# Side-chain substitutions in a minibinder for a Fusarium Zn(2)-C6 protein

The target is a Zn(2)-C6 fungal-type domain-containing protein from Fusarium.

Target sequence: MSQNLQPKSRKTLERIRLADSIAKFGFDVMPCSFCKAKGLRYKMIERSSRCSECTRRGRSCDASGVAIAHLPRLNRESDRLEQAEEEAEEKLLKAQQEVNEAIARLSRIRRQKRILRERGIQSIVDGMNSSAGDLIAQEEDAAVLDVQSFGGTDVIN

Starting minibinder: QRPLTIYELAAKMNRLYEEAERGGDYYAILRELRALKRQARAAGSARLNEYALRGMFEVSKKIRAQQ

The predicted pose of the binder on its target:
Amino acid sequence: MSQNLQPKSRKTLERIRLADSIAKFGFDVMPCSFCKAKGLRYKMIERSSRCSECTRRGRSCDASGVAIAHLPRLNRESDRLEQAEEEAEEKLLKAQQEVNEAIARLSRIRRQKRILRERGIQSIVDGMNSSAGDLIAQEEDAAVLDVQSFGGTDVIN
Amino acid sequence: QRPLTIYELAAKMNRLYEEAERGGDYYAILRELRALKRQARAAGSARLNEYALRGMFEVSKKIRAQQ
């Protein structure tokens, strides 16, 4: 390539200084199409829209077919949708927890209803047996029936 | 566990980009890139957050090319 013998413009020198700063302080990212095609390292800093190599050469820098000027807008929309998804997932989780709690409450109530029904039936049966037992005990008079219920035992349960 | 620096985040993203070039599990790579993208935002790097999206586009292109 022919040698450039002309003095560099002020803008050219500023661009080269920026490119050097990016190369020195930048972090590595996925190469743009130019850097990828040439096997060059692709360095960026937070405040630059172009990598070191594209900056040095005065080239536009792409994002794999996405114009670099459109990436910030696409990113804001992507972030907005991610945030909306997170909010929807949180609402779904909360709704599922409420369903689970309702199921648990229903299960407890149904169990209590079964227990109450069995106690009611047993009370009727016990009353029938006690009446018959009272009559027998009056005639025999020998054994004062211990009226301790069949459950006059401990309230273990 | 401390937050990762922007340089550590960029290094992790680059390893994922390289894995995608070798034909790794693209959906797992997308999931990891999304997580790193969120960490880049938390670390205050809008630029790295944007470049994570670019990487996700590149991986998505590879998925489409298989169909």

All structures and binding effects here are computed estimates that only experiments could confirm.

## Design 1

Problem: Binder Y7 touches target F25 and F27, G44 grazes target E46, and F57 rests against target V66 and L74. Is Y7->H + G44->T + F57->E predicted to bind more strongly than the starting sequence?

Solution: No, far more weakly, and no reliable complex emerges. Putting glutamate's charge against hydrophobic side chains is one plausible cause.

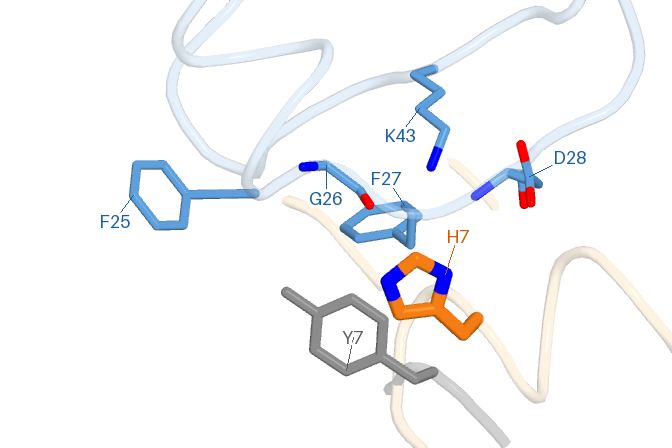
Y7->H overlaid on the starting pose near target F25 and F27, with the old side chain gray, the new one orange and target residues blue. Here and below, any dashes link polar atoms that lie close in one sampled model; the discussion ignores those that don't recur across predictions.

## Design 2

Problem: Besides G44's slight contact, binder Y51 hydrogen-bonds to target Y42 and touches M44. Does G44->R + Y51->A bring about stronger predicted binding?

Solution: Yes, and this becomes the parent sequence. Binder R44 still only grazes target E46, while A51 meets target V29. Removing the bulky ring may let helix 3 settle better, though neither substitution is tested alone.

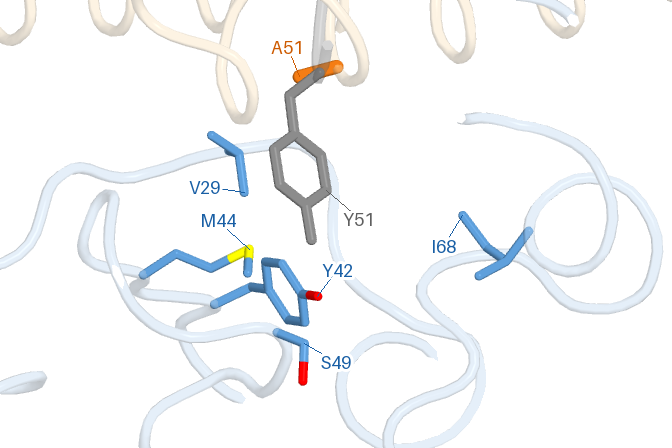
Y51->A near target V29, Y42 and M44.

## Design 3

Problem: Binder R41 touches target D79 and forms a salt bridge with E86, while A46's backbone hydrogen-bonds to target E46. Is predicted binding better after R41->K + A46->D, or not?

Solution: It is worse. Binder K41 pairs with target D79 instead, and R34 loses its bridge to target E85. In this pose the new aspartate sits close to target E46, which may cause repulsion.

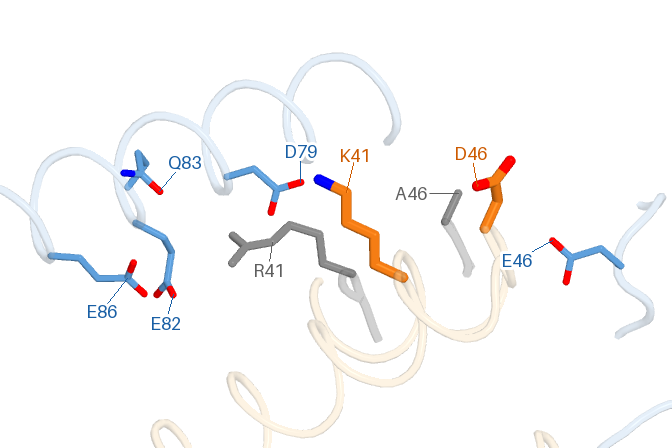
R41->K + A46->D near target E46, D79 and E86.

## Design 4

Problem: Binder R34 bridges to target E82 and E85, and R47 lies against target F27 and E46. Does R34->M + R47->V improve the modelled fit?

Solution: No, predicted binding worsens, and the binder's placement is uncertain. Methionine cannot form salt bridges, and valine probably lacks the reach of arginine.

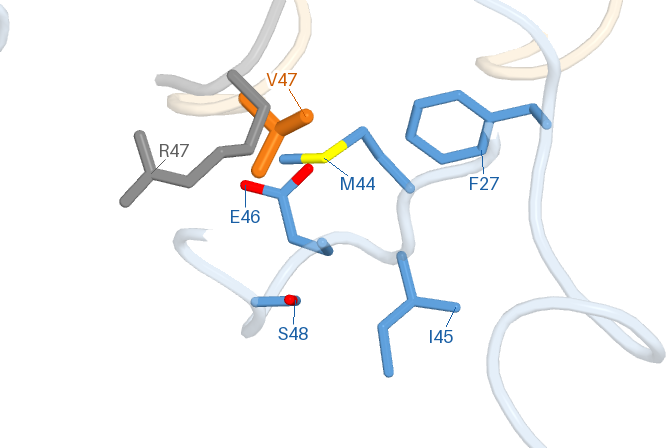
R47->V near target F27, M44 and E46.

## Design 5

Problem: Binder R38 pairs with target E82 and E86, L53 touches target L74 and N75, and E58 touches target M30. Briefly: R38->T + L53->I + E58->Q and predicted binding?

Solution: They impair it. Binder I53 keeps the same neighbors and Q58 hydrogen-bonds to the backbone of target S64, but T38 makes no lasting contact. The lost salt bridges are the likeliest cost.

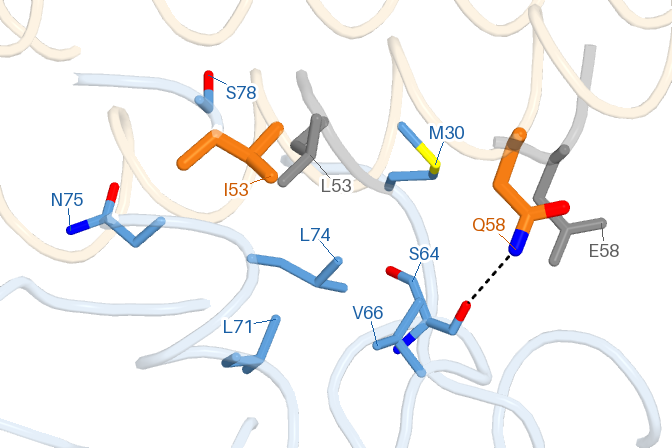
L53->I + E58->Q near target M30, S64, L74 and N75.

## Design 6

Problem: Binder R34 and R38 face the target's glutamates, while R54 hydrogen-bonds to the backbone of target M30 and P31. Is R34->L + R38->E + R54->M a stronger predicted binder than the parent sequence?

Solution: No, it is far weaker, with no dependable pose. Removing positive charges and adding a negative one probably turns attraction to the acidic helix into repulsion.

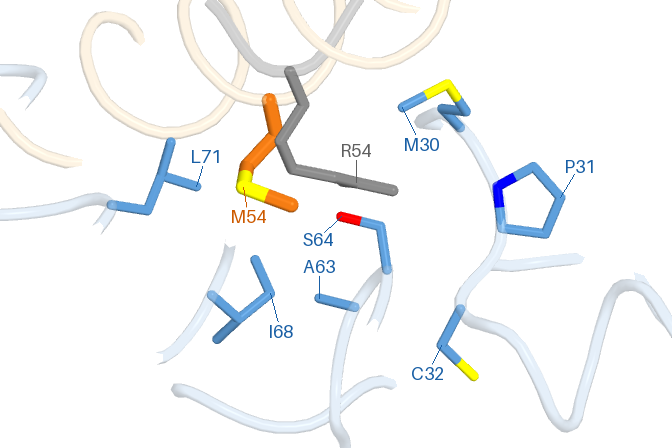
R54->M overlaid on the parent pose near target M30, P31 and A63.

## Design 7

Problem: Binder K37 bonds to target N75 and D79, R47 contacts target F27 and E46, and L53 touches target L74 and N75. Does K37->L + R47->N + L53->Q strengthen computed binding?

Solution: No, it weakens greatly, and the model cannot place the binder with confidence. Leucine cannot replace lysine's polar bonds, and the two amides likely offer poorer nonpolar packing.

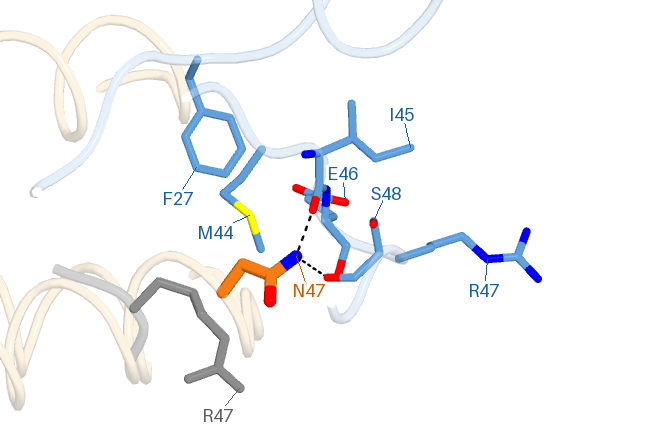
R47->N near target F27, M44 and E46.

## Design 8

Problem: Binder R38 and R41 both bridge to target E86, and E58 touches target M30. Is predicted binding better after R38->N + R41->K + E58->A?

Solution: No, it is worse. Binder K41 pairs with target D79 and A58 still reaches target M30, but N38 finds no stable partner. As in design 5, losing the charge at 38 may be responsible.

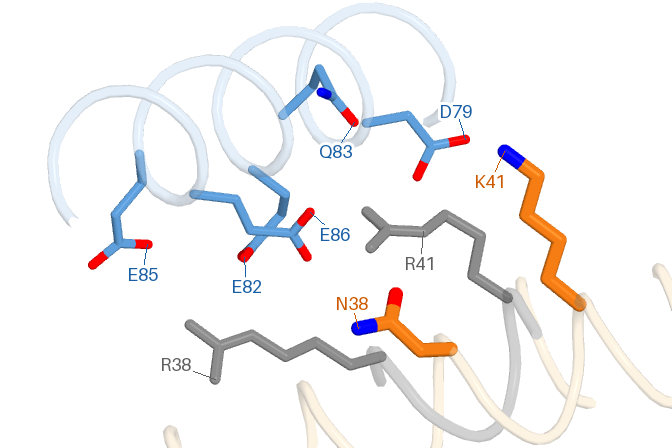
R38->N + R41->K near target D79, E82 and E86.

## Design 9

Problem: Binder E50 touches target L71 and N75, L53 touches target L74 and N75, and R54 bonds to the backbone of target M30 and P31. Does E50->F + L53->Y + R54->K improve modelled complementarity?

Solution: Yes, predicted binding improves greatly, giving a new parent sequence. The pose shifts, and binder F50 nestles among target M30, V66, L71 and L74. Binder Y53 meets target S78, K54 meets target M30 and S64, and A10 and M13 pick up target V29. Trading a charge for an aromatic ring in a hydrophobic patch is the likeliest gain, although all three substitutions arrive together.

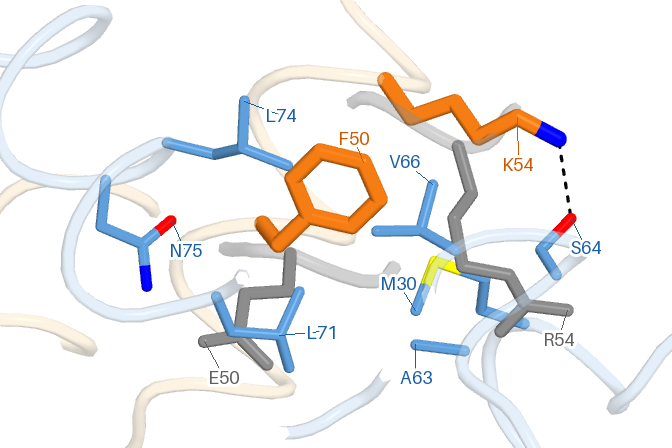
E50->F + R54->K near target M30, S64, V66, L71 and L74.

## Design 10

Problem: Binder R47 now lies along target F27, M44, E46 and I68, and N49 touches target N75. What does R47->K + N49->Q do to predicted binding?

Solution: It impairs it severely. Binder K47 keeps most neighbors but loses target I68, while Q49 touches target L71 and hydrogen-bonds to N75. Farther away, binder R34 loses its bridges to target E82 and E85. The local contacts do not explain so large a drop.

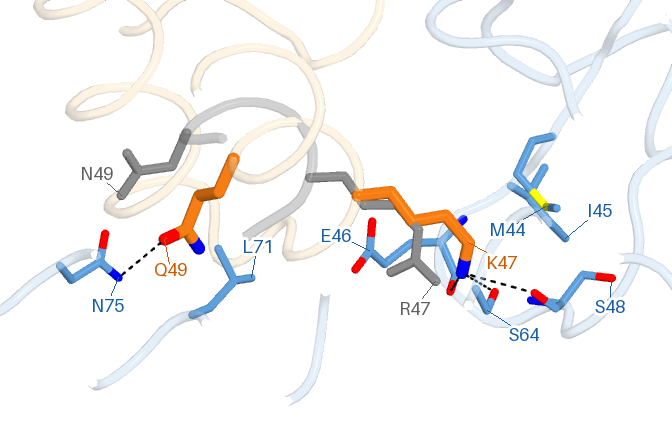
R47->K + N49->Q near target M44, E46, L71 and N75.

## Design 11

Problem: Binder Y7 hydrogen-bonds to the backbone of target F25 and G26, A51 touches target V29 and M30, and Y53 touches target S78. Is Y7->H + A51->N + Y53->W a stronger predicted binder?

Solution: No, it is about equivalent, so the parent sequence stays. Binder H7 keeps the hydrogen bonds, N51 keeps target V29, and W53 keeps target S78. The replacements seem to do much the same jobs.

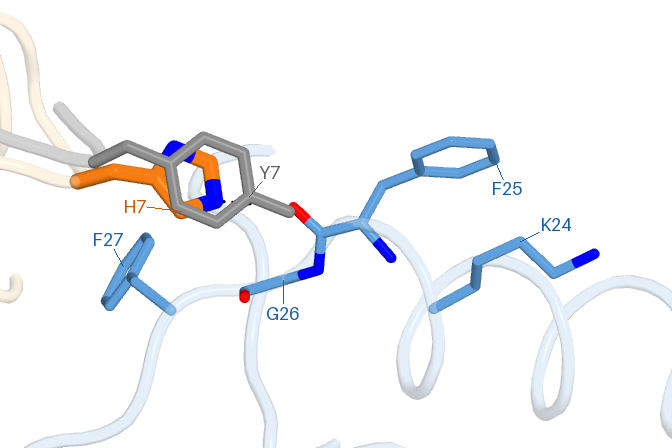
Y7->H near target F25, G26 and F27.

## Design 12

Problem: Binder Y7 bonds to target F25 and G26, R41 grazes target D79, and L48 rests on target F27. Does Y7->E + R41->Y + L48->Y bring about stronger predicted binding?

Solution: No, binding is predicted to weaken sharply, with no trustworthy pose. Glutamate cannot donate hydrogen bonds to backbone carbonyls, and tyrosine at 48 may crowd target F27.

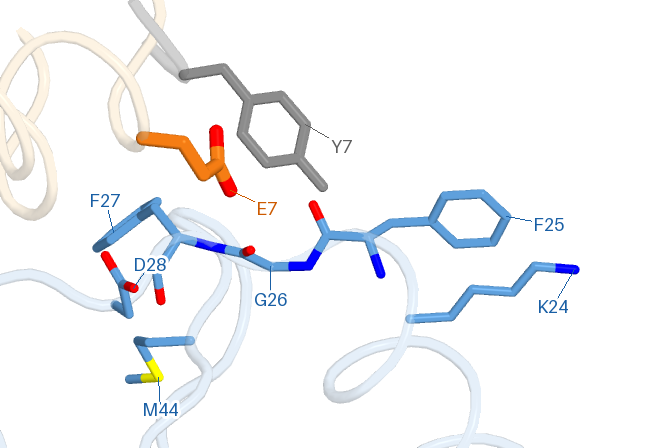
Y7->E overlaid on the parent pose near target F25, G26 and F27.

## Design 13

Problem: Binder R34 bridges to target E82, E85 and E89, and S45 hydrogen-bonds to target E46. Is computed binding better after R34->Q + S45->R, or not?

Solution: It is far worse. Binder Q34 only brushes target E82 and E86, and R45 hardly reaches target E46. Neutralizing position 34 probably costs most, but the serine's hydrogen bond goes too.

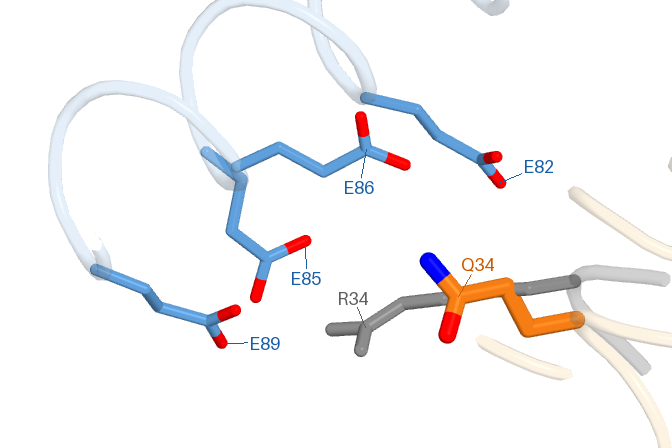
R34->Q near target E82, E85, E86 and E89.

## Design 14

Problem: Binder Y7 and R47 hydrogen-bond to the target backbone, and F50 fills the patch around target V66 and L71. Does Y7->F + R47->L + F50->M improve the modelled interface?

Solution: No, predicted binding worsens greatly, and no convincing complex forms. Positions 7 and 47 lose their side-chain hydrogen-bond donors, and flexible methionine may fill the patch less well than a ring.

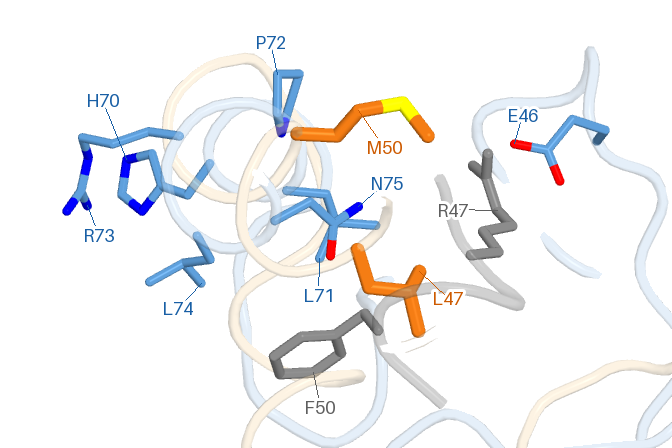
R47->L + F50->M overlaid on the parent pose near target E46, L71 and L74.

## Design 15

Problem: Binder R34 pairs with target glutamates, F50 sits in the hydrophobic patch, and A51 touches target V29 and M30. Briefly: R34->N + F50->H + A51->R and predicted binding?

Solution: They impair it badly, leaving the pose unresolved. Asparagine forfeits the salt bridges, while polar histidine and bulky arginine probably suit their nonpolar surroundings poorly.

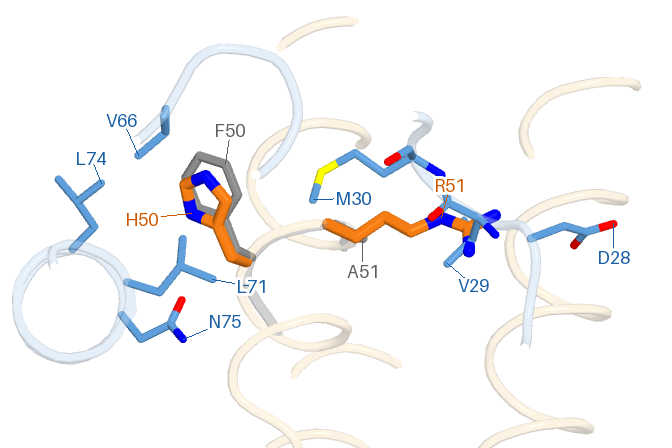
F50->H + A51->R overlaid on the parent pose near target V29, M30 and L71.

## Design 16

Problem: Binder Y7 contacts target F25 and G26, while F50 and K54 both touch target M30. Is Y7->N + F50->E + K54->V predicted to bind more strongly than the parent sequence?

Solution: No, far more weakly, without a credible pose. Restoring glutamate at 50 likely undoes the hydrophobic packing, and the shorter residues at 7 and 54 may fall short of their partners.

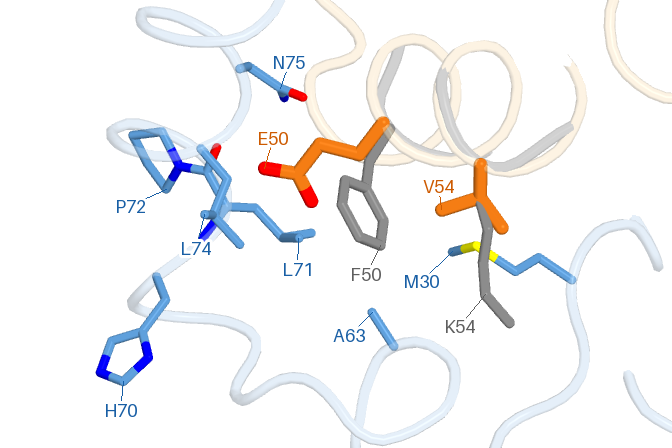
F50->E + K54->V overlaid on the parent pose near target M30, L71 and L74.

## Design 17

Problem: Binder Y7 bonds to target F25 and G26, R41 grazes target D79, and A46's backbone bonds to target E46 and N75. Does Y7->R + R41->K + A46->D strengthen predicted binding?

Solution: Yes, and it becomes the parent sequence. Binder R7 keeps the bond to target F25, K41 settles against target D79, and D46 touches target P72 and adds a hydrogen bond to N75. The last two substitutions fared worse in design 3. The shifted pose may now give aspartate a partner, or R7 may supply the gain.

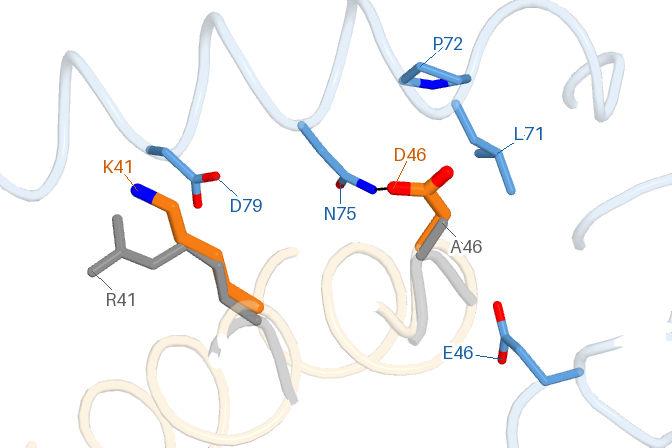
R41->K + A46->D near target E46, P72, N75 and D79.

## Design 18

Problem: Binder K37 hydrogen-bonds to target S78 and bridges to D79, while K54 touches target M30 and S64. Is predicted binding better after K37->L + K54->L?

Solution: No, it is far worse, and the pose becomes unreliable. Leucine at 37 cannot make either polar bond, and losing two positive charges probably weakens attraction to this acidic surface.

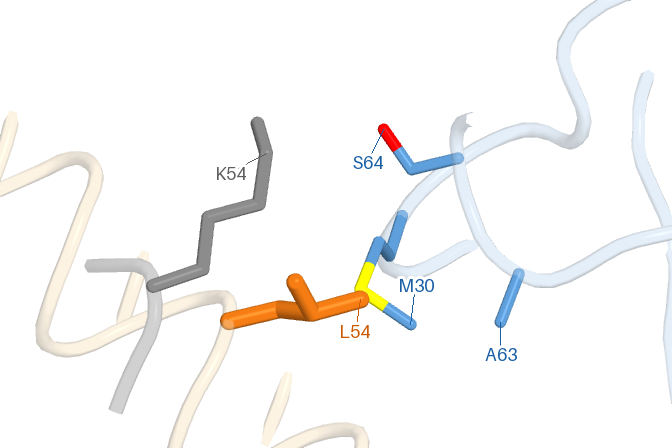
K54->L overlaid on the parent pose near target M30, A63 and S64.

## Design 19

Problem: Binder D46 engages target E46, P72 and N75, L48 touches target F27 and V29, and F50 touches target M30, V66 and L71. Does D46->N + L48->F + F50->A improve modelled complementarity?

Solution: No, predicted binding worsens greatly and the pose shifts. Binder N46 trades its hydrogen bonds for contact with target I68 and L71, F48 loses target F27, and A50 loses target M30. Alanine likely leaves the hydrophobic patch underfilled.

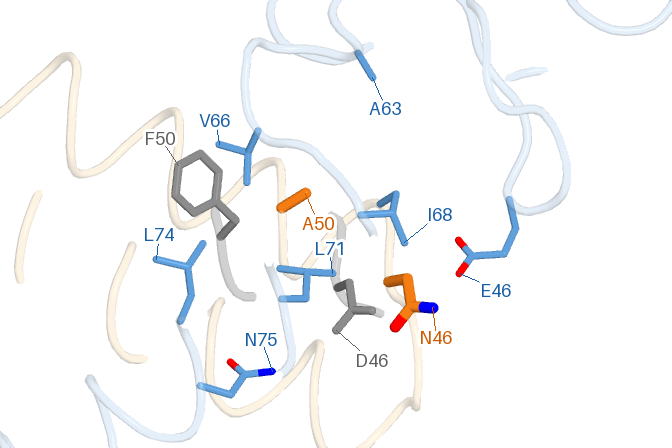
D46->N + F50->A near target E46, V66, L71 and N75.

## What this target wants from a binder

Design 17 is the best overall, with a confidently modelled interface and far better predicted binding than the start. It carries Y7->R + R41->K + G44->R + A46->D + E50->F + Y51->A + L53->Y + R54->K.

Final sequence: QRPLTIRELAAKMNRLYEEAERGGDYYAILRELRALKRQAKAARSDRLNFAAYKGMFEVSKKIRAQQ

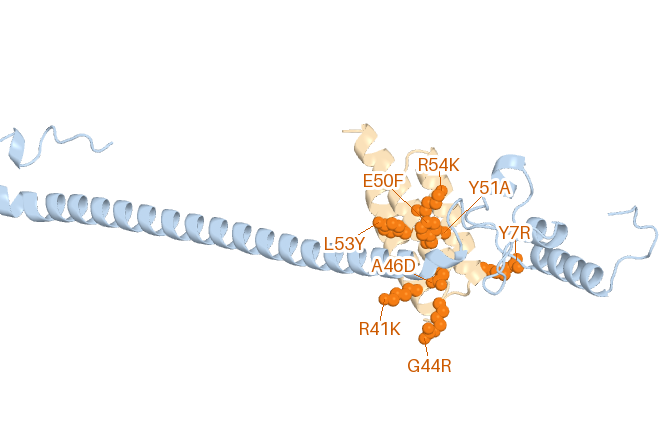
The final complex, with the target pale blue, the binder pale orange and side chains that differ from the start as orange spheres.

Because substitutions always come in groups, preferences at single positions are inferences. The predictions favor a hydrophobic center, with binder F50 against target M30, V66 and L71, and binder I6, A10, M13 and L48 covering target F27 and V29. Beside it, they favor a modest side chain at binder 51, an aromatic at 53 and lysine at 54.

They also favor positive charge at binder 34, 37 and 38, facing target D79, E82, E85, E86 and E89. Binder R47 appears to need arginine's full shape to lie along target F27, M44, E46 and I68. Binder 7 suits a sizable hydrogen-bond donor for the backbone of target F25, and aspartate at 46 seems acceptable when it can reach target N75.

The predictions argue against neutral or acidic residues at binder 34, 37 and 38, aromatics at 48, nonpolar residues at 54, and any tested replacement of R47 or F50.